The target is the RNase H type-1 domain of the Gag-Pro-Pol polyprotein from human T-cell leukemia virus 1.

Target sequence: INTAPCLFSDGSTSRAAYILWDKQILSQRSFPLPPPHKSAQRAELLGLLHGLSSARSWRCLNIFLDSKYLYHYLRTLALGTFQGRSSQAPFQALLPRLLSRKVVYLHHVRSHTNLPDPISRLNALTDALLITPVL

Starting nanobody, numbered sequentially: EVQLVESGGGLVQPGGSLRLSCAASGFTFSDYSFGWFRQAPGQEREFVALIRSIGGTTDYEDSAKGRFTISRDNAKNTVYLQMNSLKPEDTGVYFCAAFTLNYGPNYIRTYWGQGTQVTVSS

Here is the predicted structure of the unmutated complex.
Amino acid sequence: INTAPCLFSDGSTSRAAYILWDKQILSQRSFPLPPPHKSAQRAELLGLLHGLSSARSWRCLNIFLDSKYLYHYLRTLALGTFQGRSSQAPFQALLPRLLSRKVVYLHHVRSHTNLPDPISRLNALTDALLITPVL
Amino acid sequence: EVQLVESGGGLVQPGGSLRLSCAASGFTFSDYSFGWFRQAPGQEREFVALIRSIGGTTDYEDSAKGRFTISRDNAKNTVYLQMNSLKPEDTGVYFCAAFTLNYGPNYIRTYWGQGTQVTVSS
Repeated sequence: INTAPCLFSDGSTSRAAYILWDKQILSQRSFPLPPPHKSAQRAELLGLLHGLSSARSWRCLNIFLDSKYLYHYLRTLALGTFQGRSSQAPFQALLPRLLSRKVVYLHHVRSHTNLPDPISRLNALTDALLITPVL
Repeated sequence: EVQLVESGGGLVQPGGSLRLSCAASGFTFSDYSFGWFRQAPGQEREFVALIRSIGGTTDYEDSAKGRFTISRDNAKNTVYLQMNSLKPEDTGVYFCAAFTLNYGPNYIRTYWGQGTQVTVSS
């Protein structure tokens, strides 16, 4: 377990969210998806992009992703094994925000585990930001 | 010890060309992906181009497409950026970066060169 600060990202078909954490929550944001985006994978990517921009001063960080698709995409991008379409605009915007860092640790976390550890709780909070309050 | 040394920068008129080189040492060159980034004063480093270790596929930022070509020569441990049709907005310090994924804890480590200045000006 390393001590670098943490970025959590998540998305739904209507909203994106991120949390920045270093010993305490430093920032948490949720925002609606611009039309015509209706994909949870694209929403989590947008959450990640905004979180990375907000944490531009972080030279080393942990990234926690709920989406297996985005997690595996980042791993294949770094390995140079991806041979498919890599020119999708949202994923191209990710490169400068990731590679400008010294070290980026990638983690996949599952939702709905009810595990008491701090990482599972922060992931659950990020997921909760995707729900619009009912008044 | 990892070293990346950029060269080939200079002053050039709009429409001109430059070829940047990045000489790499201290690691197995063929295992690494490489990228070029540029930085104007007071701005963040911006992605320009990358070339991957496996398959040699490339990506470019939008304004570089059709004007810039990234390539690698594994025999010389060198990465190149051929820049044609240069514009004043291409001015900045150009940095070479080498990156790969560590298979233990999953992380991306990026090594940086010191940069070479490119100035496009009449």

All structures and binding effects here are predictions from computer-built interfaces, not measurements.

## Mutant 1

What do L50V, T57F and L101R do together?

The modelled interaction gets weaker, and the parent stays. Of the original residues, only Leu101 in CDR3 rests firmly on the target, against Arg75 and Leu79. An arginine there might repel target Arg75, but the mutant cannot be placed reliably, so the cause is uncertain.

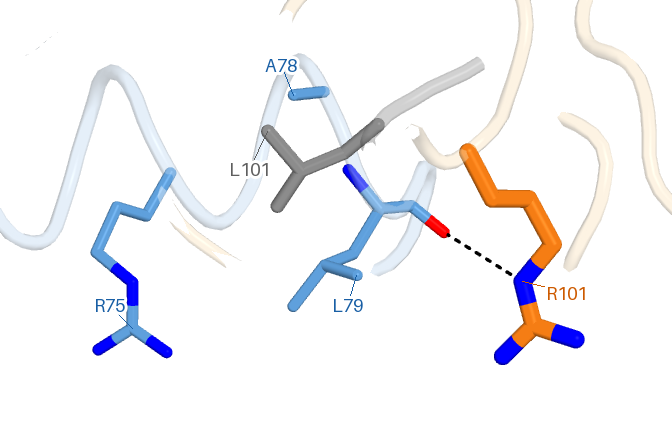
L101R, with the old side chain gray, the new one orange, and target Arg75, Ala78 and Leu79 blue. The close-ups each come from a single predicted structure, whose polar contacts are dashed; the text counts only contacts that most of the models share.

## Mutant 2

What happens with L101Y alone?

Predicted binding is about the same, so leucine remains. Tyrosine keeps contact with target Arg75 and adds a hydrogen bond to it, while trading target Leu79 for Leu106. Binder Asn106 loses its hydrogen bond to target Tyr71, so gains and losses may cancel.

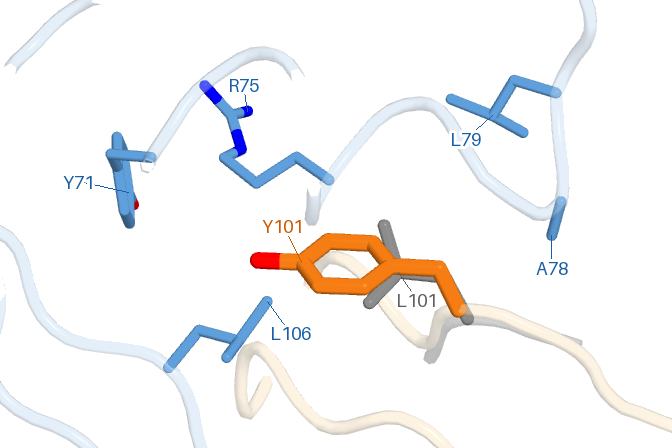
L101Y beside target Tyr71, Arg75, Leu79 and Leu106.

## Mutant 3

How does the pair T57Q and I108V fare?

It probably makes a poorer predicted binder and is dropped. Gln57 in CDR2 gains a hydrogen bond to target Ser87. In CDR3, the shorter Val108 keeps the backbone bond to target Val104 but no longer reaches target Leu106, a loss that may outweigh the gain.

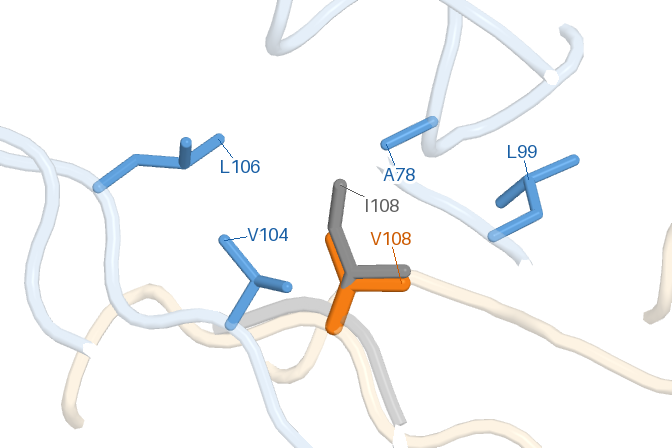
I108V near target Val104 and Leu106.

## Mutant 4

What follows from P105R and T110S in CDR3?

The modelled interface improves greatly, and this mutant becomes the parent. Ser110 retains the backbone bond to target Lys102 and now sits against target Leu99. Arg105 only grazes the target, but its neighbour Asn106 gains a hydrogen bond to the backbone of target Leu106. Removing a rigid proline or a branched threonine may let the loop settle, though neither change is tested alone.

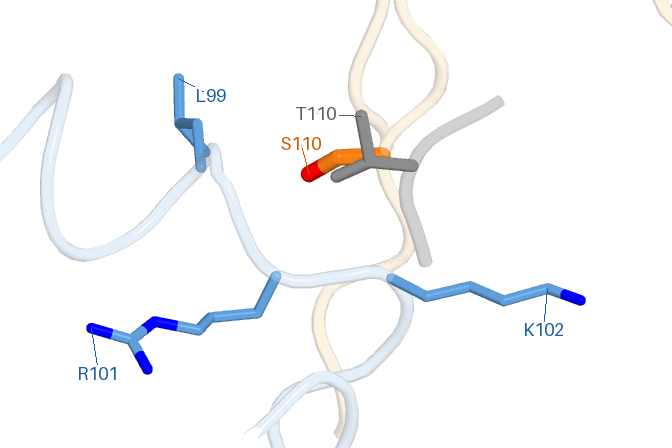
T110S with target Leu99, Arg101 and Lys102.

## Mutant 5

How do Y103W and N106Y affect the design?

They are predicted to diminish binding sharply, and neither is kept. Trp103 lies against target Arg75 and Leu79 but loses tyrosine's bond to the Arg75 backbone. Tyr106 gives up asparagine's hydrogen bonds to target Tyr71 and Arg75 and its side-chain bond to the Leu106 backbone. A bulky ring seems ill suited to the small amide's job.

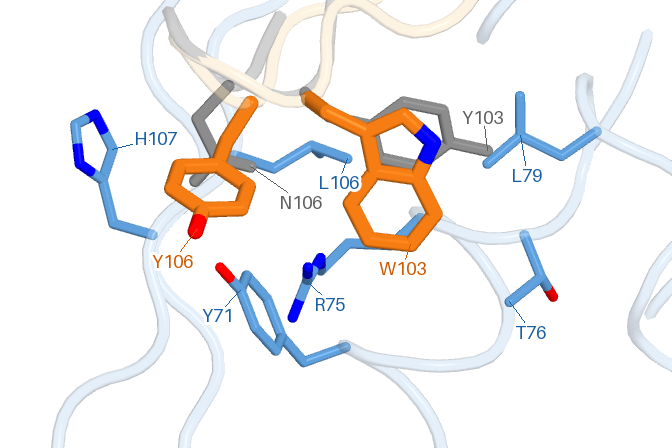
N106Y and Y103W near target Tyr71, Arg75, Leu79 and Leu106.

## Mutant 6

What if N106Y comes with T57L instead?

Again the modelled interaction gets much weaker, and the parent stands. Leu57, like threonine, only skims the target, while Tyr106 loses the same hydrogen bonds as before. The shared N106Y is the likely cause, although both mutants also lose the salt bridge from binder Glu44 to target Arg56.

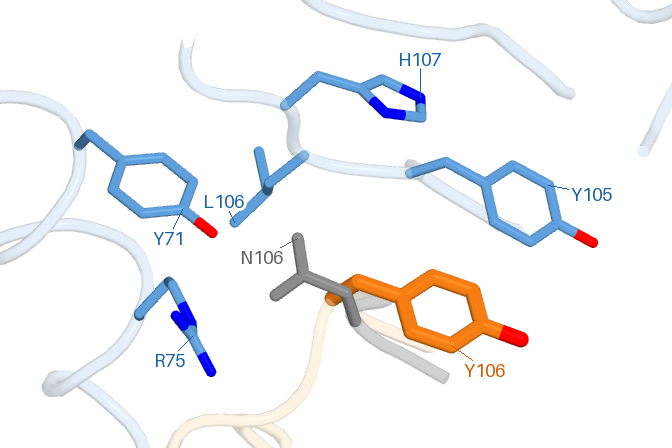
N106Y among target Tyr71, Arg75, Tyr105 and Leu106.

## Mutant 7

What is the effect of I54N with I108M?

The pair is expected to reduce affinity and is set aside. Asn54 in CDR2 adds a bond to the backbone of target Gly80 but loses the nonpolar contact with Leu79. Met108 leaves target Leu106 and touches Ala78, Leu98, Leu99 and Val104. Wider contact need not mean a better fit, perhaps because flexible methionine costs more to hold still.

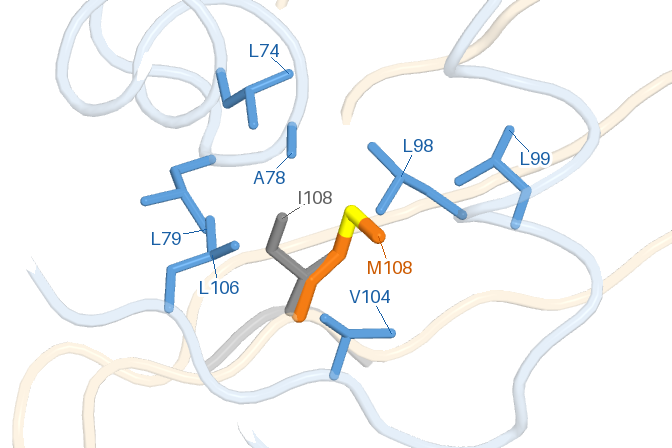
I108M amid target Ala78, Leu98, Leu99, Val104 and Leu106.

## Mutant 8

Where do S33N, N102D and G104E lead?

They give a better predicted binder, which becomes the parent. In CDR1, Ser33 hardly reaches target Ala78, whereas the longer Asn33 hydrogen-bonds to the backbone of both Leu77 and Ala78. Binder positions 102 and 104 make no lasting contact before or after, so Asn33 is a plausible, though unproven, source of the gain.

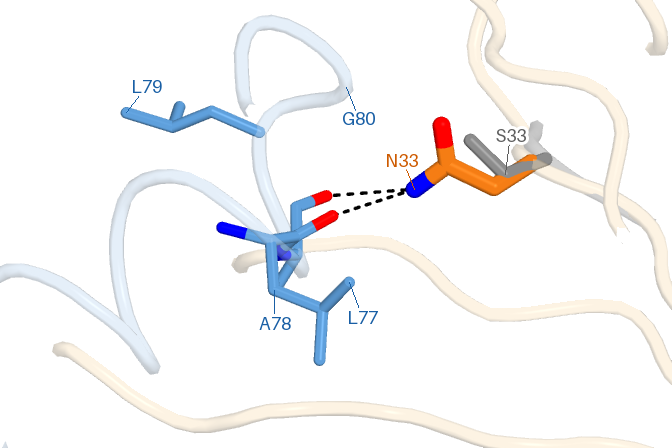
S33N beside target Leu77, Ala78, Leu79 and Gly80.

## Mutant 9

What does Y103T do in CDR3?

It is predicted to boost binding slightly and is carried forward. The parent's tyrosine leans on target Leu79, which the smaller threonine scarcely touches. The contacts do not explain the gain.

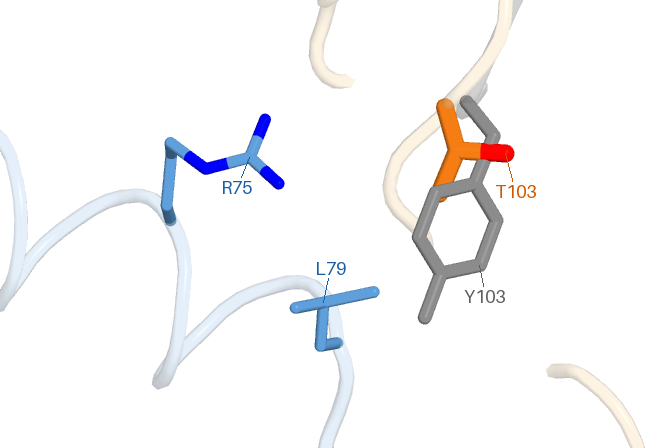
Y103T near target Arg75 and Leu79.

## Mutant 10

How does the design respond to R52L, D59E and F99Y?

The modelled interface deteriorates, so the parent is retained. In CDR2, Leu52 still meets target Gly80 and Phe82 but cannot make arginine's hydrogen bonds to Ser86 and the Phe82 backbone. The longer Glu59 loses aspartate's bonds to target Ser86 and Ser87. Tyr99 bonds to the backbone of target Leu77 while binder Asn33 loses its bond there, possibly through competition.

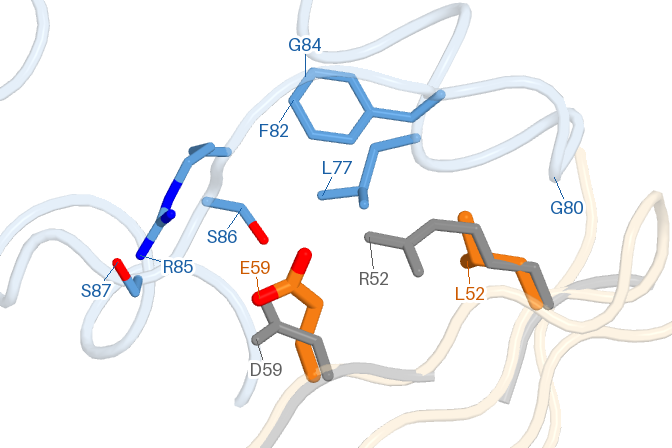
R52L and D59E facing target Gly80, Phe82, Ser86 and Ser87.

## Mutant 11

What comes of combining L50D, R109Y and S110W?

The result is a far poorer predicted binder with no dependable placement, and it is discarded. Tryptophan may not fit where Ser110 meets target Leu99 and Lys102, and Asp50 may put a charge near nonpolar target Leu77. The replaced Arg109 only brushes target Lys102.

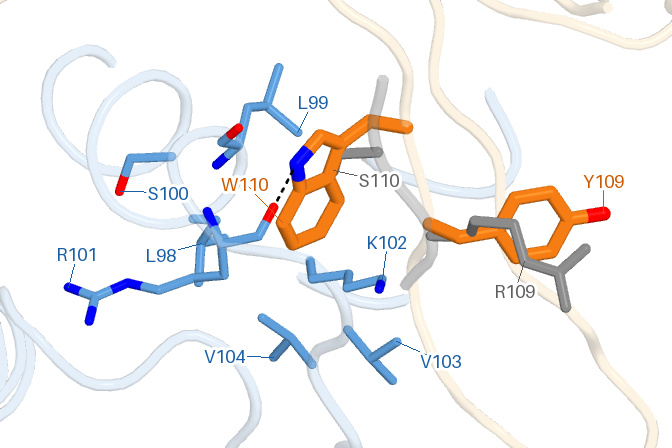
S110W and R109Y near target Leu99, Lys102 and Val103.

## Mutant 12

How does Y107L compare with the parent?

The modelled interaction is essentially unchanged, and tyrosine stays. Leucine covers the same target strand residues, Val103 and Tyr105, suggesting that the ring is dispensable. Elsewhere, binder Asp59 exchanges its hydrogen bond to target Ser86 for a salt bridge with Arg85.

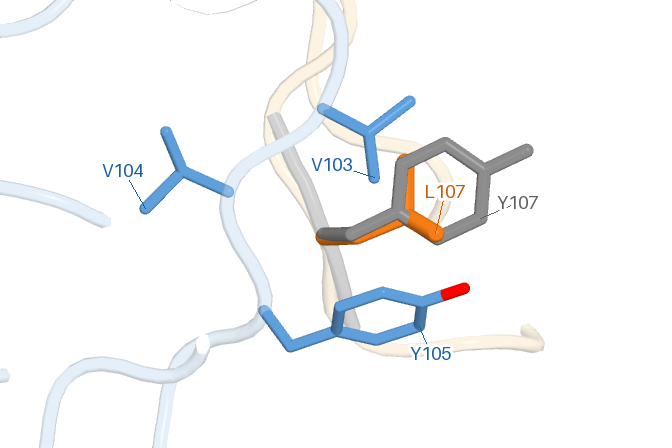
Y107L alongside target Val103, Val104 and Tyr105.

## Mutant 13

And what about Y107M?

Expected affinity again holds roughly level, and the parent is kept. Methionine also lies across target Val103 and Tyr105, so this surface appears to accept nonpolar side chains of several shapes.

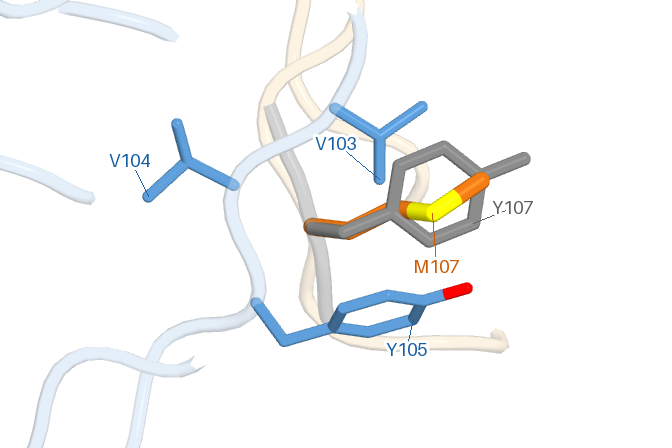
Y107M alongside target Val103, Val104 and Tyr105.

## Mutant 14

What happens when T100F accompanies S110W?

The pair is expected to reduce affinity greatly and is not adopted. No reliable bound arrangement emerges. Both mutants carrying Trp110 fare badly, which suggests crowding near target Leu99. However, Phe100 also adds bulk where threonine just reaches target Ala78, and it may contribute.

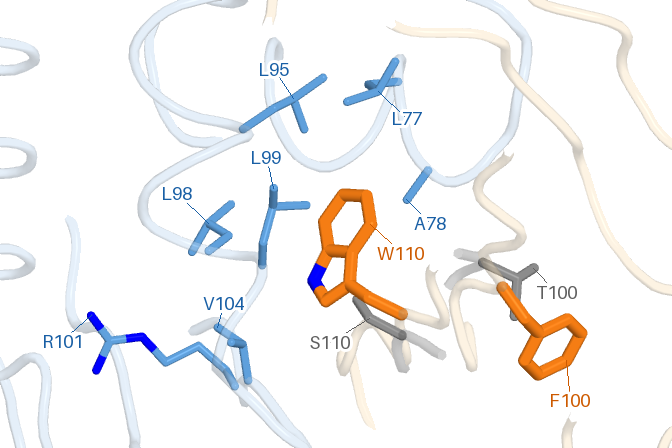
S110W and T100F with target Ala78, Leu98, Leu99 and Val104.

## Mutant 15

What does I108S do by itself?

The modelled interaction gets far weaker, with no convincing placement, so isoleucine stays. In the parent, Ile108 nestles among target Ala78, Leu98 and Leu106. Small, polar serine probably leaves that hydrophobic patch unfilled and may unsettle the backbone bond to target Val104.

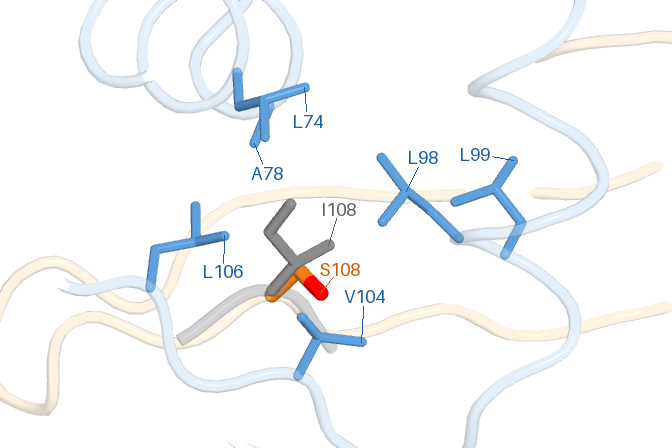
I108S amid target Ala78, Leu98, Val104 and Leu106.

## What this target wants

The best design is mutant 9, a far better predicted binder than the start, with a confidently modelled interface. It carries S33N, N102D, Y103T, G104E, P105R and T110S.

Final sequence: EVQLVESGGGLVQPGGSLRLSCAASGFTFSDYNFGWFRQAPGQEREFVALIRSIGGTTDYEDSAKGRFTISRDNAKNTVYLQMNSLKPEDTGVYFCAAFTLDTERNYIRSYWGQGTQVTVSS

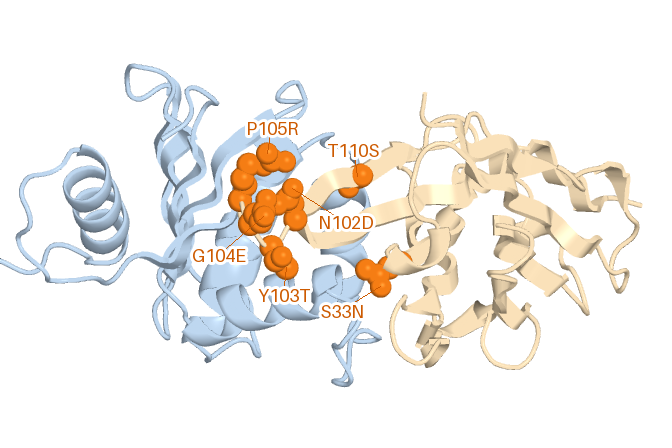
The final complex, with the target pale blue, the binder pale orange and side chains that differ from the start as orange spheres.

The predictions favor a CDR3 that pairs with the target's strand, through backbone bonds from binder positions 106, 108 and 110 to target Leu106, Val104 and Lys102. The preferred side chains are a compact hydrogen-bonding asparagine at 106, a hydrophobic isoleucine at 108 and a small serine at 110, the last introduced together with Arg105. Position 107 accepts tyrosine, leucine or methionine, 101 accepts leucine or tyrosine, and 103 needs no ring.

Binder Phe37, Phe47, Phe99 and Trp112 cover the target's helices, while Glu44 pairs with target Arg56 and Arg97. The models also favor polar side chains that reach the target's backbone and loop: Asn33 for target Leu77 and Ala78, and Arg52 and Asp59 around target Phe82, Ser86 and Ser87.

The clearest thing to avoid is a small polar residue at binder position 108. Mutants with several changes also argue against tyrosine at 106, tryptophan at 110 and giving up the hydrogen bonds at 52 and 59.